The binder covers a largely helical patch of the bacterial acetyltransferase YpeA, where nonpolar side chains lie among acidic and basic ones.

Target sequence: MEPAPLSAIREFRPEDYETVRALWVRAGLALRPGDDLPDLLRFVERNPGLFLVAERDGEIVGTVMGADDGRRGWVYHLAVEPRLQGRGIGRRLMAEVEARLAARGVPKVNLHVAEGNERVVGFYRRLGYEPGGARMLGKYLR

Starting design, an 85-residue minibinder: MTANQMIIKQYLAGRRIERGIDAKKAFKEFKKVLKEFKKKVKKGEISEKQKDENIRFYEWMIQQNAGKNPDFVKVLEDAIKFLKQ

Modelled complex:
């Protein structure tokens, strides 16, 4: 085992907002109405300890957003700096958020993967996630 | 100071108000930042998108203070009215 991890994992701080948003764009995430600063602050207050960032040499290189809706856990916005992908950062972020969700008593964690993204499905399957067979339908209320 | 920096300051002050941690000082700080934000709105320096974000932010803070901190809730309600005009 290497004596120290390549990146440290900590909670998101409001001052990280611009950096995190830029990382999401570089990582190819589609930003939606729930991704503005007030929405993220509300998310953090509802899900303390579950919005995590990975840092390397003082730079944010990854994110994960965990949520507990009282019945299931959820993962959103798992993102890793493109030039640093394939080095275990995503796996470490998932392990940490899963551990925190488990400590809250969450029995199962769900997430969505865009249709046709078999590489990302493969990543999650290696972490023990299985396809659910259900369709996702959404409706904006604002 | 940018609109997002003002939201951050107001968020941090608002948490202290909610928790009763140095609440009088935090309330004064909140109002100081709000005054600066209102100035920028009057000068046309705040986009409609940013006004909508601030309205949603203040609505959320009102909800978090339901049944408490009535002077703070009044300040938030008045700020929303100002932005909707």
């Amino acid at each position: 085992m290497e004596p120290a991890p390549l990146s440290a994992i900590r909670e998101f701080r409001p001052e990280d907002y611009e950096t995190v948003r830029a990382l999401w764009v570089r990582a190819g995430l589609a930003l939606r109405p729930g991704d503005d600063l007030p929405d993220l602050l509300r998310f953090v207050e509802r899900n303390p300890g579950l919005f995590l960032v990975a840092e390397r040499d003082g730079e944010i290189v990854g994110t994960v957003m965990g949520a507990d809706d009282g019945r299931r856990g959820w993962v959103y916005h798992l993102a890793v700096e493109p030039r640093l992908q394939g080095r275990g950062i995503g796996r470490r972020l998932m392990a940490e958020v899963e551990a925190r969700l488990a400590a809250r008593g969450v029995p199962k964690v769900n997430l969505h993967v865009a249709e046709g993204n078999e590489r990302v499905v493969g990543f999650y399957r290696r972490l023990g996630y299985e396809p659910g067979g259900a369709r996702m339908l959404g409706k904006y209320l604002r | 100071m940018t609109a997002n920096q003002m939201i951050i300051k107001q968020y941090l002050a608002g948490r202290r108000i909610e928790r009763g941690i140095d609440a009088k000082k935090a309330f004064k700080e909140f109002k100081k930042v709000l005054k600066e934000f209102k100035k920028k709105v009057k000068k046309g320096e705040i986009s409609e998108k940013q006004k909508d974000e601030n309205i949603r932010f203040y609505e959320w803070m009102i909800q978090q203070n339901a049944g408490k901190n009535p002077d703070f809730v009044k300040v938030l309600e008045d700020a929303i009215k100002f932005l909707k005009q």

On the target, P14, E15, Y17 and E18 form one helical stretch, and L37 through R46 another, with D36 and R142 in loops. The binder faces this surface with its helices 1 and 3. Every structure and binding effect described here is computed, not measured. Each step edits the reference, meaning the best design so far, and is compared with it.

## Step 1: positions 8, 11 and 53

The edits are I8→A/Y11→R/E53→Q. In helix 1, I8 rests on target P14, E15 and L37, while Y11 touches target P14 and L41 and hydrogen-bonds to E45. E53, in helix 3, lies against target D36 and P38.

For this variant, predicted binding is much lower, and the binder cannot be placed with confidence. Removing so much nonpolar surface from helix 1 may outweigh any relief of the repulsion between E53 and target D36.

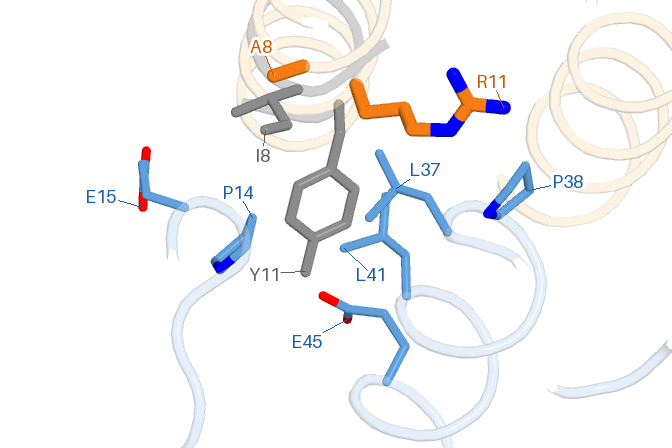
I8→A/Y11→R laid onto the earlier pose near target P14, L37, L41 and E45, with old side chains gray, new ones orange and target residues blue. The close-ups each come from a single predicted structure, whose polar contacts are dashed; a bond that most other predictions lack is treated as absent in the text.

## Step 2: positions 8 and 53

I8→M/E53→H replaces the branched side chain on target P14, E15 and L37, and the acid beside target D36.

What the pair produces in the prediction is far weaker binding, with no reliable pose. Methionine is still nonpolar, so shape may matter at position 8, though the histidine could equally be responsible.

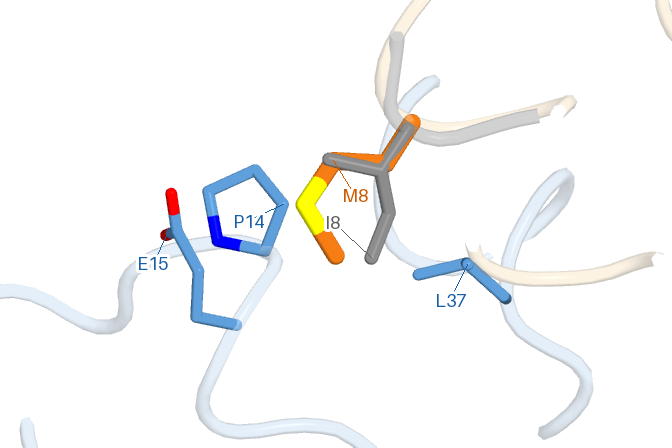
I8→M beside target P14, E15 and L37.

## Step 3: positions 11 and 15

Y11→K/R15→Y changes two helix 1 residues that meet target E45, Y11 through a hydrogen bond and R15 through a salt bridge.

The computed effect on binding is strongly detrimental, and the binder's placement becomes uncertain. Lysine could pair with the acid, but is probably a poor substitute for a ring against target P14 and L41.

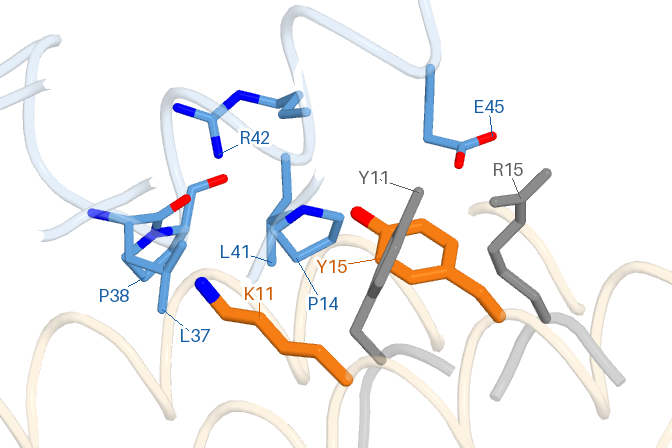
Y11→K/R15→Y laid onto the earlier pose near target P14, L41 and E45.

## Step 4: positions 4 and 53

In N4→W/E53→R, the asparagine being replaced hydrogen-bonds to target E18 and touches L37. The glutamate contacts target D36 and P38.

Here, predicted binding is much lower, without a dependable pose. Arginine should complement target D36, but charge matching evidently is not enough, and either bulky newcomer may fit poorly.

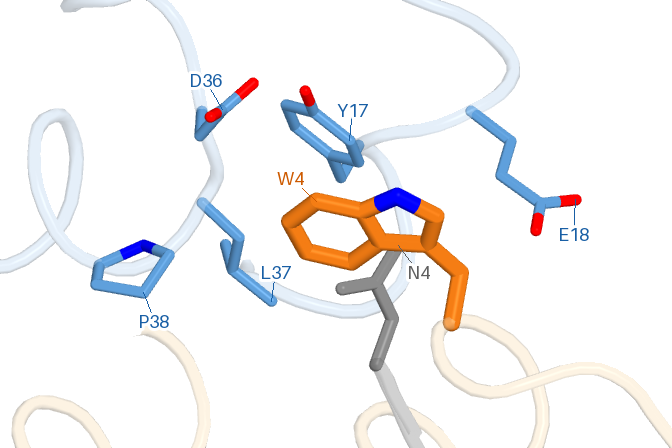
N4→W near target Y17, E18 and L37.

## Step 5: positions 12 and 15

L12→I/R15→M alters a helix 1 leucine that only grazes target E15, and the arginine paired with target E45.

The pair produces far weaker modelled binding and no convincing arrangement of the complex. Loss of the salt bridge, shared with step 3, is a plausible cause, although R15 is never changed alone.

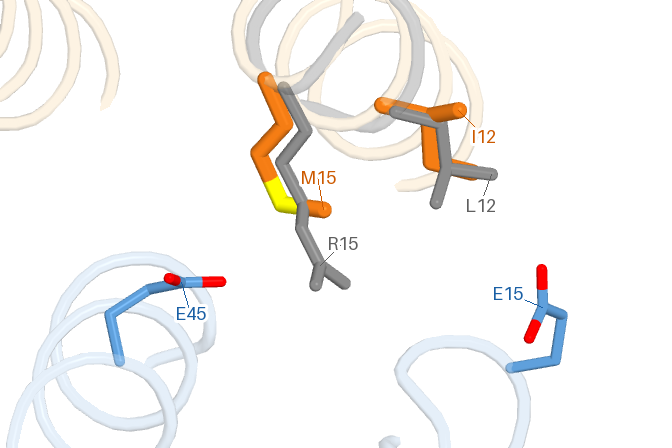
L12→I/R15→M laid onto the earlier pose beside target E15 and E45.

## Step 6: positions 4 and 12

N4→I/L12→Y replaces the asparagine on target E18 and L37, and the leucine at the edge of target E15.

The predicted effect on binding is strongly favorable, and this variant becomes the reference. I4 gives up the hydrogen bond but lies against target Y17, E18 and L37. Y12 covers target P14 and E15 and hydrogen-bonds to the latter. Tyrosine plausibly suits this spot because its ring can cover a proline while its hydroxyl reaches an acid, though both edits may contribute.

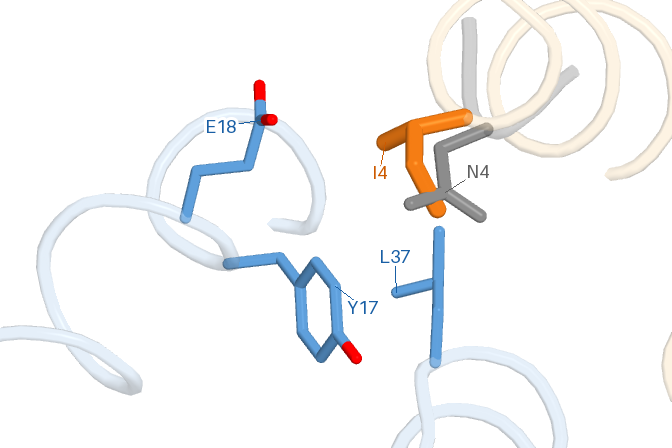
N4→I beside target Y17, E18 and L37.

## Step 7: positions 7 and 47

The edits are I7→M/S47→T. I7, in helix 1, touches target L37, and S47 sits in a loop with no lasting target contact.

For this pair, predicted binding is higher, and both edits are carried forward. M7 extends across target L37, P38 and L41, while T47 still makes no stable contact. The longer, flexible methionine is the likelier source of the gain, since it covers more of this nonpolar patch.

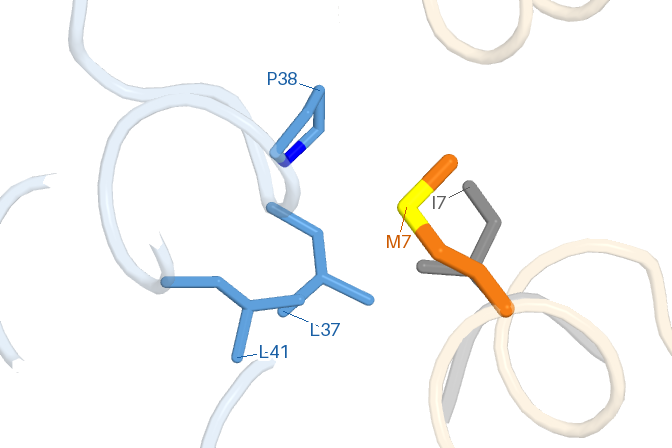
I7→M beside target L37, P38 and L41.

## Step 8: positions 32 and 63

K32→A/Q63→E changes one residue in helix 2 and one in helix 3, neither in steady contact with the target.

What results is essentially unaltered predicted binding, so the reference stays. E63 forms a salt bridge with target R42, but binder E59 loses its own with target R142. The two changes may cancel.

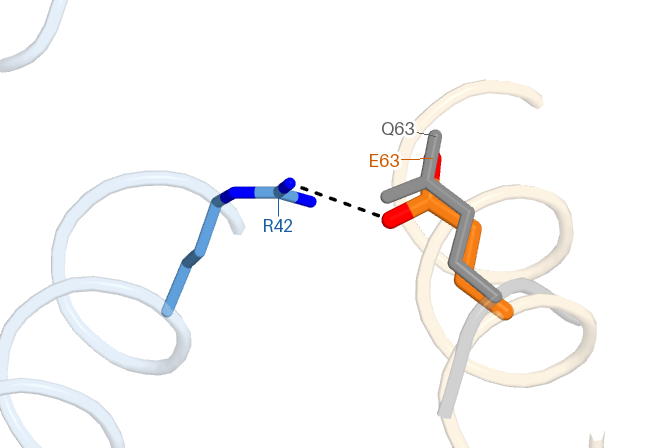
Q63→E beside target R42.

## Step 9: positions 57 and 63

F57→L/Q63→E combines the same glutamine replacement with a change to the helix 3 ring that rests on target P38.

The modelled effect on binding is detrimental. E63 again pairs with target R42, but L57 only brushes target P38 and L41. Because Q63→E is tolerated in step 8, the lost aromatic packing is the likelier cause.

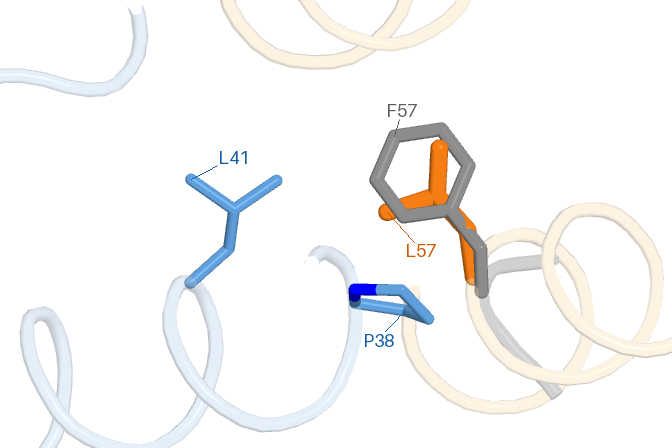
F57→L near target P38 and L41.

## Step 10: positions 4 and 57

In I4→Y/F57→V, the outgoing isoleucine touches target Y17 and L37, and the phenylalanine touches target P38.

For these edits, predicted binding is much lower. Y4 meets target Y17, E18 and L37, and V57 still reaches P38. Binder R56 gains contact with P38 too, but R56 and E53 lose their hold on target D36, and binder E59 lets go of target R142. A small residue at 57 or a large one at 4 may shift how helix 3 sits.

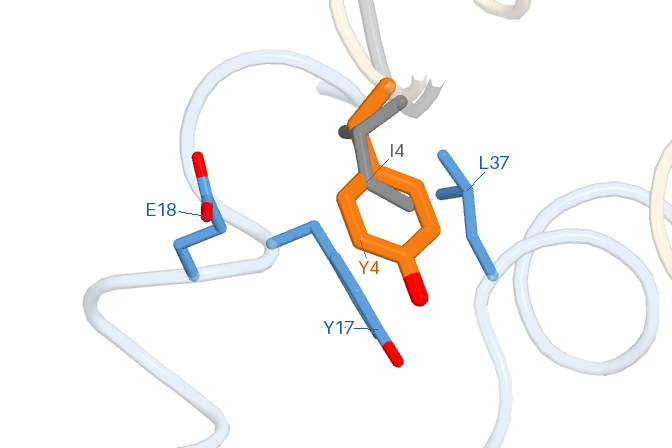
I4→Y beside target Y17, E18 and L37.

## Step 11: positions 7, 11 and 53

M7→V/Y11→L/E53→N shortens the side chains on three parts of the target: M7 on L37, P38 and L41, Y11 on P14, L41 and E45, and E53 on D36 and P38.

The three together produce far weaker predicted binding, with no trustworthy pose. The center of the interface is probably underfilled, and leucine cannot hydrogen-bond to target E45.

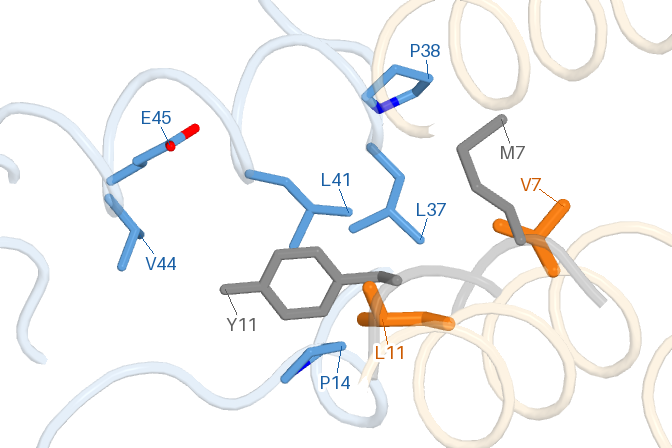
M7→V/Y11→L near target P14, L37, P38, L41 and E45.

## Step 12: positions 4 and 60

I4→N/W60→L restores the starting residue where isoleucine meets target Y17 and L37, and replaces the helix 3 tryptophan lying on target L41, R42 and E45.

The predicted effect on binding is about neutral, and the reference is unchanged. N4 regains its hydrogen bond to target E18, and L60 keeps contact with L41 and R42. Binder F57 moves from target P38 to L41, binder R56 settles on P38, and binder Q63 hydrogen-bonds to R42, while binder R19 loses a salt bridge with target E45. This repacking may make up for the missing indole ring.

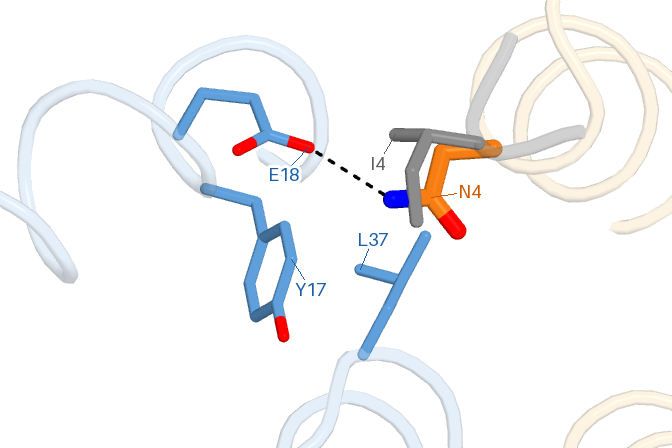
I4→N beside target Y17, E18 and L37.

## Step 13: positions 13 and 60

A13→L/W60→Q changes a helix 1 alanine with no sustained target contact, and the tryptophan on target L41, R42 and E45.

With these edits, computed binding is much lower, and the pose is uncertain. Since leucine is tolerated at 60, a polar amide against target L41 may be the problem, although L13 could also disturb the binder's own packing.

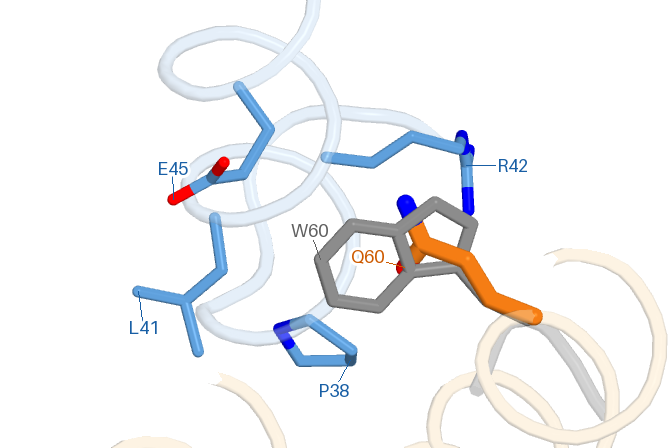
W60→Q laid onto the earlier pose near target L41, R42 and E45.

## Step 14: positions 4, 60 and 63

I4→N/W60→L/Q63→E again replaces the isoleucine on target Y17 and L37 and the tryptophan on target L41, R42 and E45, along with a glutamine that makes no steady contact.

What this combination produces is tighter predicted binding, and it becomes the reference. N4 and L60 make the same contacts as in step 12, while E63 forms salt bridges with both target R42 and R46. Only Q63→E separates the two variants, so it accounts for the gain in this setting. With W60 present, in steps 8 and 9, E63 reaches R42 alone, which suggests that the smaller leucine helps it engage R46.

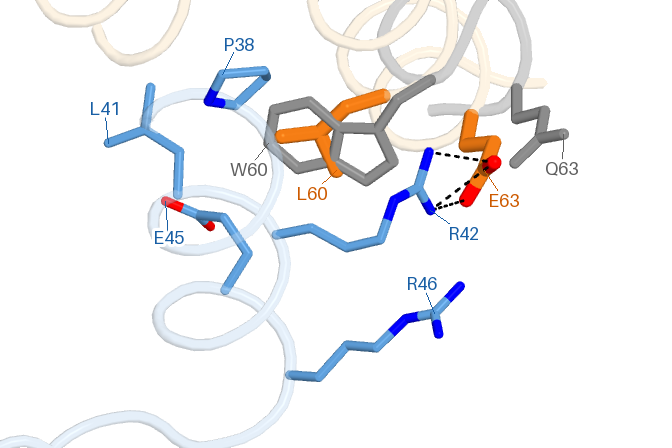
W60→L/Q63→E beside target L41, R42, E45 and R46.

## Step 15: positions 4, 7 and 12

N4→Y/M7→L/Y12→L edits helix 1, where N4 hydrogen-bonds to target E18, M7 spans target L37, P38 and L41, and Y12 covers target P14 and E15.

The computed effect on binding is strongly detrimental. Y4 touches target Y17, E18 and L37, but L7 retains only L37 and L12 scarcely reaches E15. Binder F57 also loses target L41, and binder E63 loses target R46. The reduced reach at 7 and 12 is a likely cause, though tyrosine at 4 also accompanies the predicted drop in step 10.

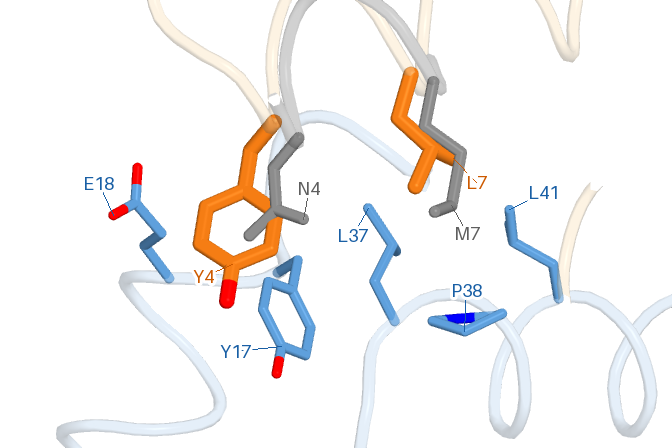
N4→Y/M7→L near target Y17, E18, L37, P38 and L41.

## Step 16: positions 11 and 59

Y11→L/E59→V replaces the tyrosine on target P14, L41 and E45, and a helix 3 glutamate that now only skims target R42.

For this pair, predicted binding is much lower, and no pose is well defined. Given how little E59 touches, the missing tyrosine ring and hydroxyl are the more probable cause, although valine also favors helices less than glutamate does.

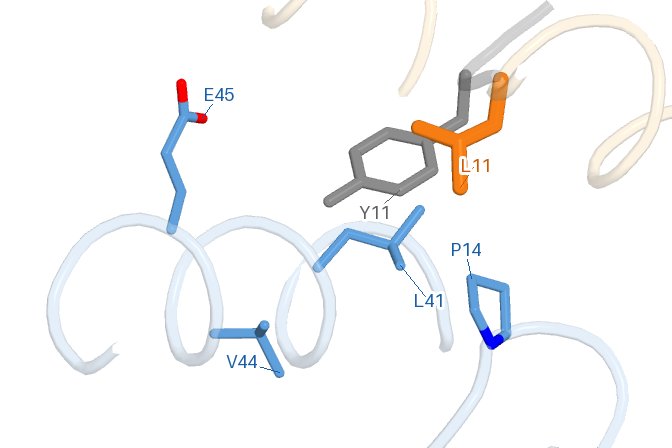
Y11→L near target P14, L41 and E45.

## Step 17: positions 8 and 49

I8→V/K49→R trims the isoleucine on target P14, E15 and L37, and swaps the helix 3 lysine paired with target D36.

These conservative edits produce far weaker predicted binding. V8 touches only target P14. R49 keeps the salt bridge with D36 but comes close to the positive charge of target R21. Lost packing and added repulsion may both contribute.

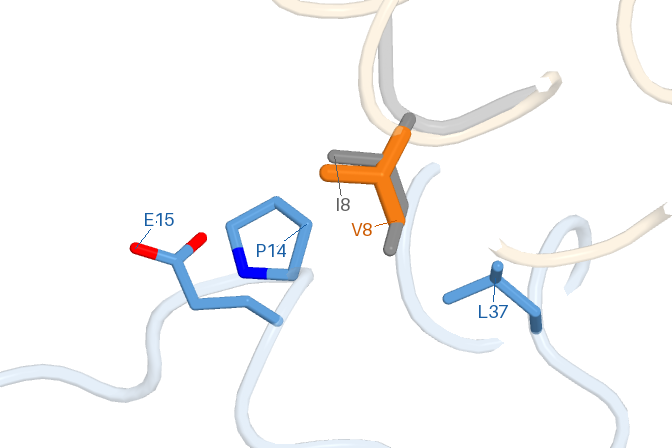
I8→V near target P14, E15 and L37.

## What the target wants

The best design overall is the one from step 14, which differs from the start by I7→M/L12→Y/S47→T/W60→L/Q63→E. Its predicted binding is far stronger than that of the starting design, and its interface is modelled with confidence.

Final sequence: MTANQMMIKQYYAGRRIERGIDAKKAFKEFKKVLKEFKKKVKKGEITEKQKDENIRFYELMIEQNAGKNPDFVKVLEDAIKFLKQ

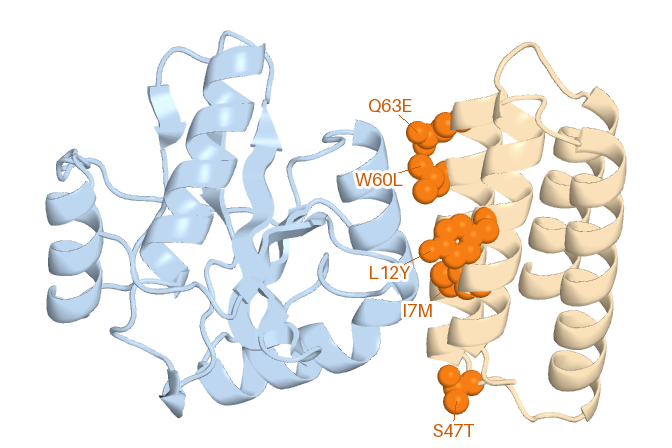
The final complex, with the target pale blue, the binder pale orange and side chains that differ from the start as orange spheres.

On helix 1, the predictions favor nonpolar cover for target P14, L37, P38 and L41: a long methionine at 7, isoleucine at 8, and tyrosines at 11 and 12 whose hydroxyls reach target E45 and E15. Position 4 accommodates either asparagine, bonded to target E18, or isoleucine.

On helix 3, they favor phenylalanine at 57 and leucine at 60 against target L41, with complementary charges on either side. Binder K49 and R56 pair with target D36, R56 also with D39, and binder E63 with target R42 and R46. Binder Q64 adds a hydrogen bond to target E45.

The predictions argue against shrinking 7, 8 or 57, replacing Y11, and placing a large ring at 4 or a polar residue at 60. Every variant that replaces binder R15 or E53 also fares badly, even though E53 sits beside the like charge of target D36. These edits all come in combinations, so they mark risks rather than proven individual causes.